How does a small helical protein grip a surface where greasy side chains lie among acidic ones? Covering the former can pay, but stripping water from the latter has a price. That was the problem at this site on the co-chaperonin GroES, from Bacteria candidate phyla.

The target sequence: MSKKVQPLGDKLLVRPYSKEEKTESGIILPETSSKERPEEGEVLAMGNGARDDSGKLIPIEDVTVGDRVVFTKYGPQEIKVDGEELLIVSIKDILAKIEE

The starting minibinder: SEYLERQRRIYEELIQGFSEEDREFLRGYWDEYERYVRENGLEDPAEMVPAMQRVMYPMYLDFLARHPDEELQELLRRMLRELNRRMLEVVHQ

Every structure and outcome here was computed, a plausible prediction untested by measurement.

At the outset, the binder's helix 3 laid Tyr57 against target Leu13, Leu44 and Ala45, and Tyr60 against target Glu42, Val65 and Gly66. Helix 4 met target Glu61, Thr64 and Asp67. Each round mutated the best design so far, the template. Residues belong to the binder unless marked as the target's.

## Round 1: Position 63

Owing to p.Phe63Tyr, the modelled complex weakened greatly. Phe63, in helix 3, had no lasting target contact, and the variant could not be placed reliably. The contacts did not explain why a hydroxyl mattered.

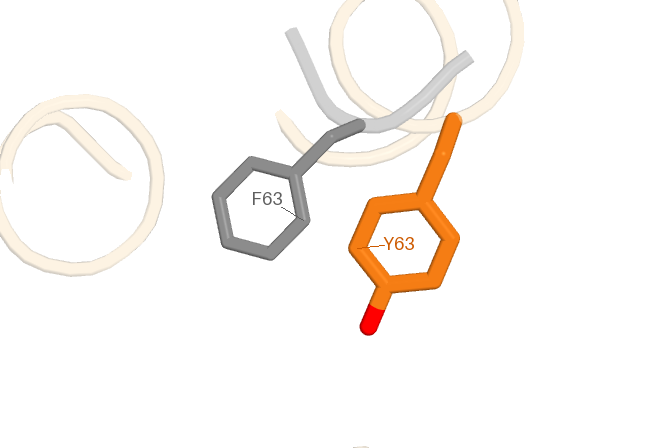
The p.Phe63Tyr site, old side chain gray and new orange, with no target residue (blue in these close-ups) near enough to draw. Only one of the repeated predictions is pictured each time, with dashes for its possible hydrogen bonds; the text goes by what most predictions agree on, which may be fewer bonds.

## Round 2: Position 31

Within the binder, p.Asp31Glu increased predicted affinity and entered the template. Neither acid at this helix 2 position steadily touched the target, but Met56 now rested against target Val65, suggesting an indirect effect.

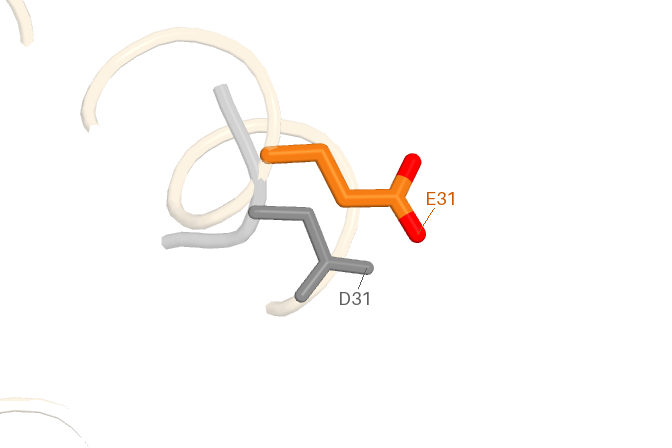
The p.Asp31Glu site, with no target residue nearby.

## Round 3: Position 61

For p.Leu61Gln, the computed consequence was a loss in binding. Both side chains merely grazed target Leu44 from helix 3, so the contacts offered no clear reason.

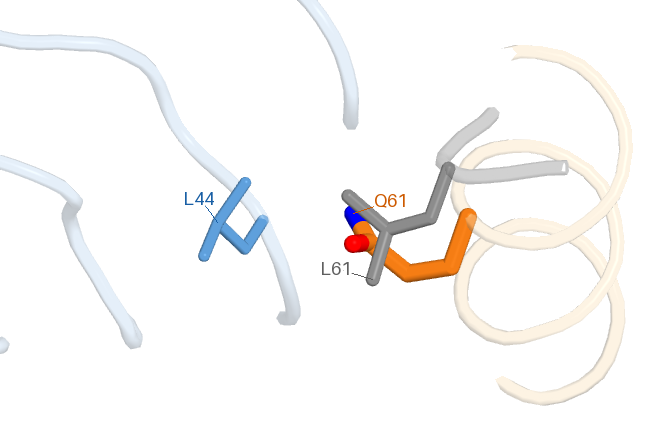
The p.Leu61Gln site beside target Leu44.

## Round 4: Positions 50, 61 and 80

Predicted binding by the p.Pro50Met + p.Leu61Phe + p.Leu80Ile variant trailed far behind the template's. Pro50, in helix 3, had nestled against target Asn48 and Pro59, while both leucines made only glancing contact. No dependable arrangement emerged, and no single mutation could be blamed.

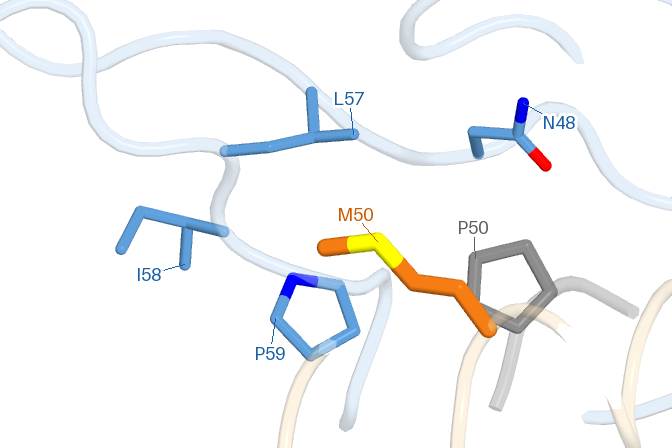
The p.Pro50Met site with target Asn48, Leu57, Ile58 and Pro59.

## Round 5: Position 47

Owing to p.Glu47Leu, the predicted complex weakened sharply. Glu47, in helix 3, had brushed target Leu57. Leucine might seem a natural partner for that residue, yet the binder's placement became uncertain, for reasons the contacts left open.

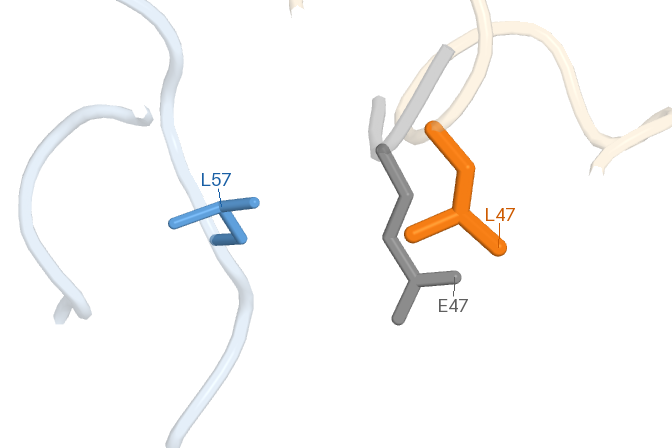
The p.Glu47Leu site beside target Leu57.

## Round 6: Position 74

Within helix 4, p.Glu74Arg increased computed affinity and was carried forward. Glutamate had hardly reached target Glu100, whereas arginine lay against it. Arg77 gained a salt bridge to that same acid, although Arg81 lost its packing with target Asp67. Replacing negative charge with positive beside a carboxylate probably helped.

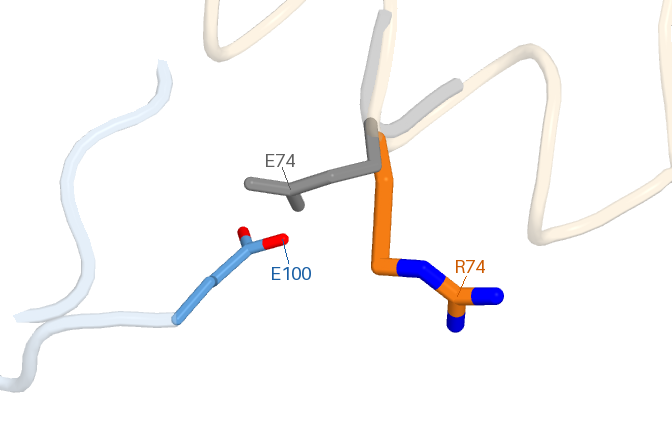
The p.Glu74Arg site beside target Glu100.

## Round 7: Position 58

The expected consequence of p.Pro58Val was a loss in binding. Proline's light touch on target Lys4 disappeared. Its helix 3 neighbour Tyr57 gained a hydrogen bond to the backbone of target Val5 but left target Leu13, and Leu80 left target Val65. The lost packing may have outweighed the new bond.

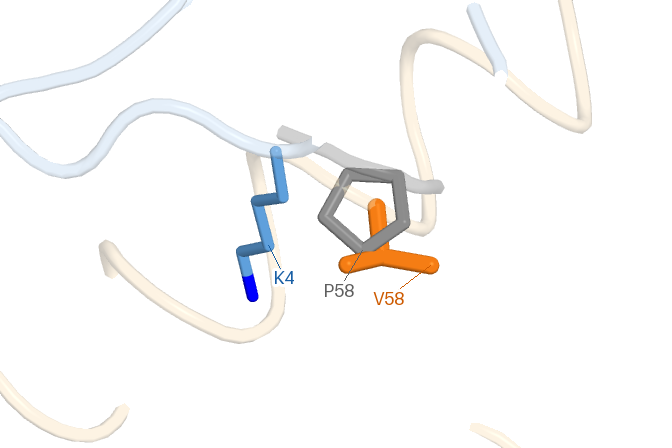
The p.Pro58Val site beside target Lys4.

## Round 8: Positions 60, 80 and 81

Modelled binding by the p.Tyr60Arg + p.Leu80Asp + p.Arg81Glu variant fell far below the template's. Tyr60 had hydrogen-bonded to target Glu42, Leu80 had covered target Val65, and Arg81 had paired with target Asp67 and Glu100. The variant found no trustworthy placement. Charges on a greasy patch and an acid facing acids were plausible causes, though not separable.

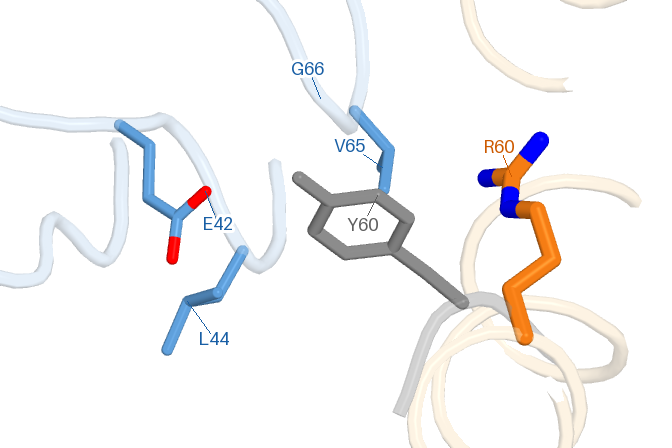
The p.Tyr60Arg site, laid onto the template's pose, with target Glu42, Leu44, Val65 and Gly66.

## Round 9: Position 69

Owing to p.Asp69Glu, the computed complex became much weaker. Asp69 sat in a loop without persistent target contact, yet the variant's docking was uncertain. Aspartate often stabilizes turns, but the contacts themselves supplied no explanation.

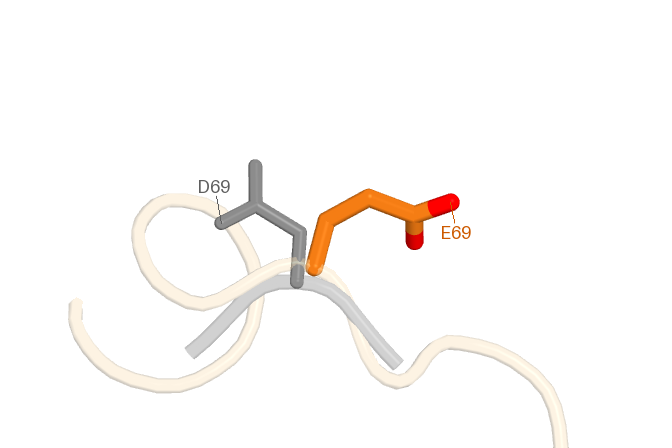
The p.Asp69Glu site, laid onto the template's pose, with no target residue nearby.

## Round 10: Positions 24, 72 and 84

Within the binder, p.Glu24Lys + p.Leu72Glu + p.Asn84Gln raised predicted affinity, and all three joined the template. Positions 24 and 72 had no regular target contact before or after. In helix 4, Gln84 kept asparagine's packing against target Thr64, adding hydrogen bonds to that residue and to the backbone of target Glu61 and Val63. Gln53 also bonded to the backbone of target Ile60, while Leu88 left target Pro59. Glutamine's longer reach was a likely contributor, but it was never tested alone.

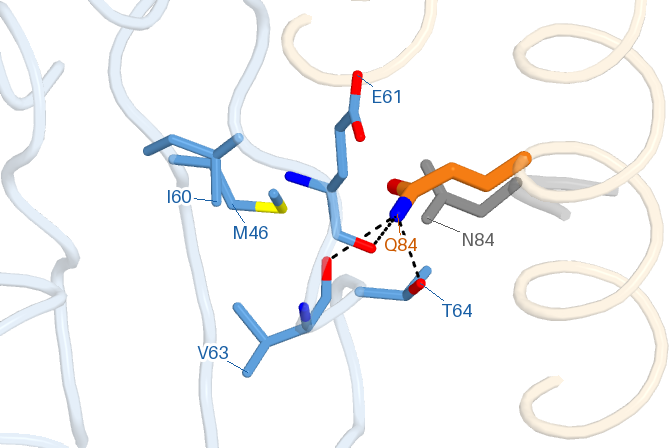
The p.Asn84Gln site with target Met46, Ile60, Glu61, Val63 and Thr64.

## Round 11: Position 32

For p.Glu32Met, the prediction was essentially no difference in binding, so the template stood. Neither side chain consistently engaged the target from helix 2, although Met56 gained contact with target Thr64.

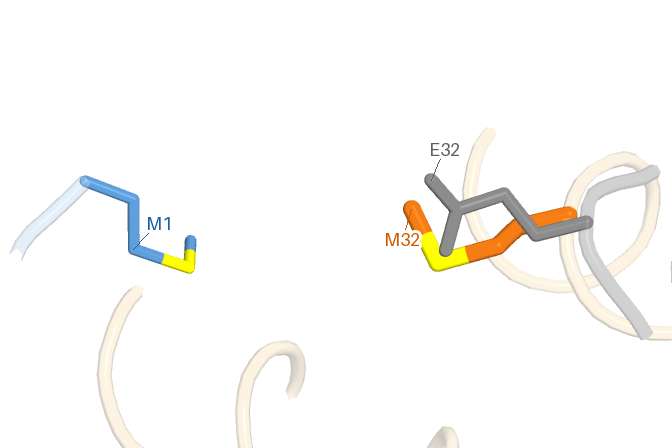
The p.Glu32Met site with target Met1.

## Round 12: Position 60

Expected binding by the p.Tyr60Phe variant lagged far behind the template's. The ring stayed on target Val65 and Gly66, but lost the hydrogen bond to target Glu42 and its packing there and on target Leu44. Among other shifts, Arg77 formed a salt bridge with target Glu42, without rescuing the design. Tyrosine's hydroxyl apparently anchored the ring while satisfying the acid.

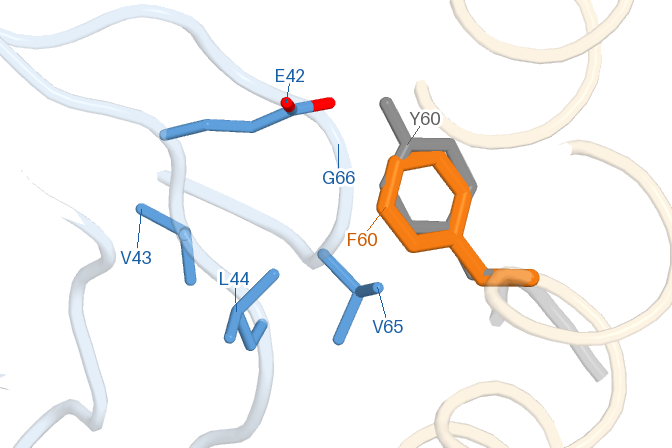
The p.Tyr60Phe site with target Glu42, Val43, Leu44, Val65 and Gly66.

## Round 13: Position 53

Owing to p.Gln53Leu, the modelled complex weakened severely. Leucine still leaned on target Met46 from helix 3, but could not hydrogen-bond to the backbone of target Ile60. Gln84 took over that partner and lost its bonds to target Glu61 and Thr64, suggesting that the two glutamines worked as a network.

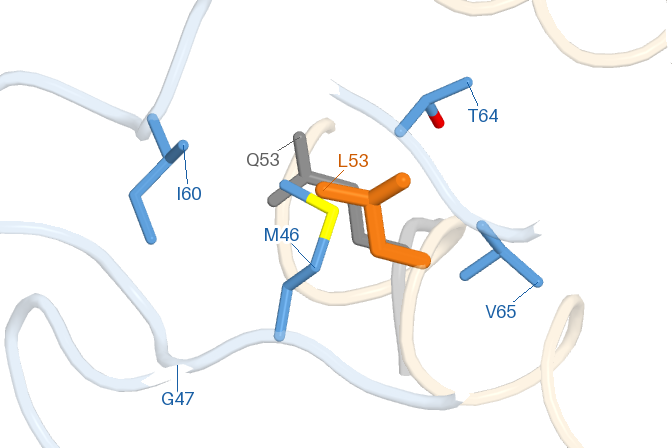
The p.Gln53Leu site with target Met46, Gly47, Ile60, Thr64 and Val65.

## Round 14: Positions 32, 62 and 77

Within the binder, p.Glu32Asp + p.Asp62Asn + p.Arg77Met greatly decreased predicted affinity. Glu32 had lacked a stable partner, Asp62 had skimmed target Met1, and Arg77 had lain on target Gly66 while pairing with target Glu100. The variant's position was too uncertain to assign new contacts.

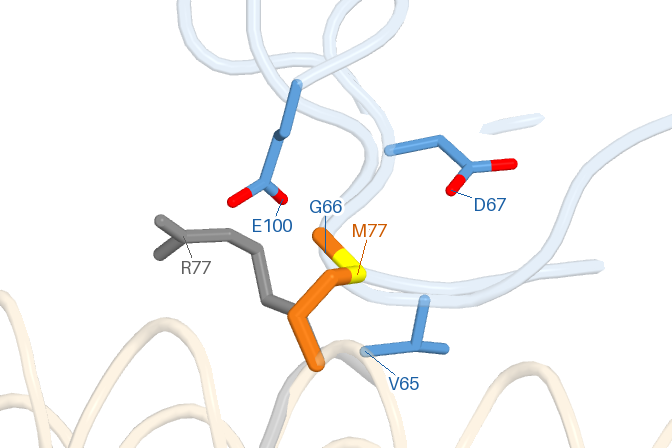
The p.Arg77Met site, laid onto the template's pose, with target Val65, Gly66, Asp67 and Glu100.

## Round 15: Position 77

For p.Arg77Met alone, the computed consequence was a loss in binding. Methionine covered target Val65 and Gly66 but gave up the salt bridge, while Tyr60 slipped off target Leu44 and Leu80 off target Val65. Charge probably mattered here, but this milder loss implied that the previous round's other mutations had also contributed.

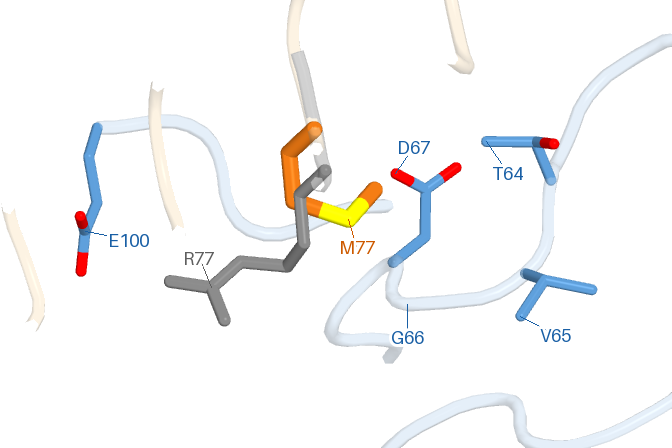
The p.Arg77Met site with target Thr64, Val65, Gly66, Asp67 and Glu100.

## Round 16: Positions 56, 80 and 92

Predicted binding by the p.Met56Glu + p.Leu80Gln + p.His92Asp variant fell far short of the template's. Glu56 put a charge against target Val65, where methionine had been, and Gln80 loosened leucine's hold there. Asp92 replaced a hydrogen bond to target Glu61 with a nearby like charge. Gln53 and Gln84 also lost earlier bonds, though new contacts appeared. Any of the three mutations could have hurt.

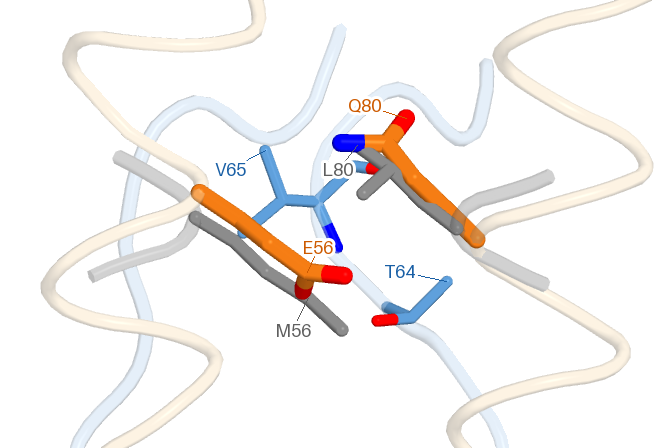
The p.Met56Glu + p.Leu80Gln sites with target Thr64 and Val65.

## What the predictions favored

The best design came from round 10 and carried p.Glu24Lys + p.Asp31Glu + p.Leu72Glu + p.Glu74Arg + p.Asn84Gln. Its predicted binding far surpassed the starting design's, with a confidently modelled interface.

Its sequence: SEYLERQRRIYEELIQGFSEEDRKFLRGYWEEYERYVRENGLEDPAEMVPAMQRVMYPMYLDFLARHPDEEEQRLLRRMLRELQRRMLEVVHQ

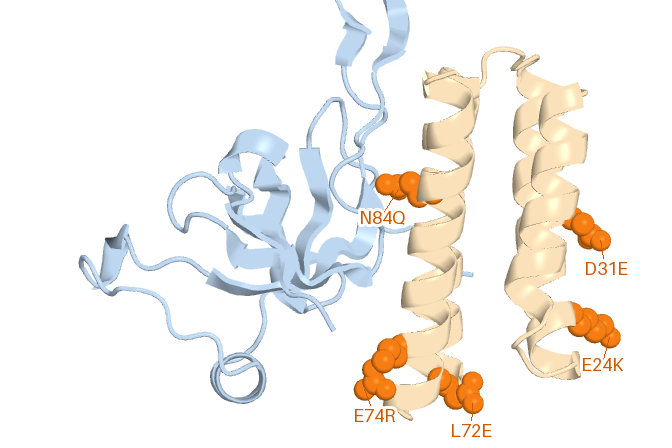
The final complex, target pale blue and binder pale orange, with side chains that differ from the start as orange spheres.

The predictions favored a hydrophobic centre: Tyr57 on target Leu13, Leu44 and Ala45, with Met56 and Leu80 on target Val65. Around it they favored side chains that both packed and hydrogen-bonded: tyrosine at 60 for target Glu42, and glutamine at 53, and probably 84, for the target's loop backbone. Arginines at 74, 77 and 81 suited the acidic edge formed by target Asp67 and Glu100.

They argued against removing those polar groups, replacing Pro58 and, less certainly, putting acids beside the target's acids or on its greasy patch. Positions with little or no contact also called for care, since the mutations tried at 47, 61, 63 and 69 all lowered predicted binding.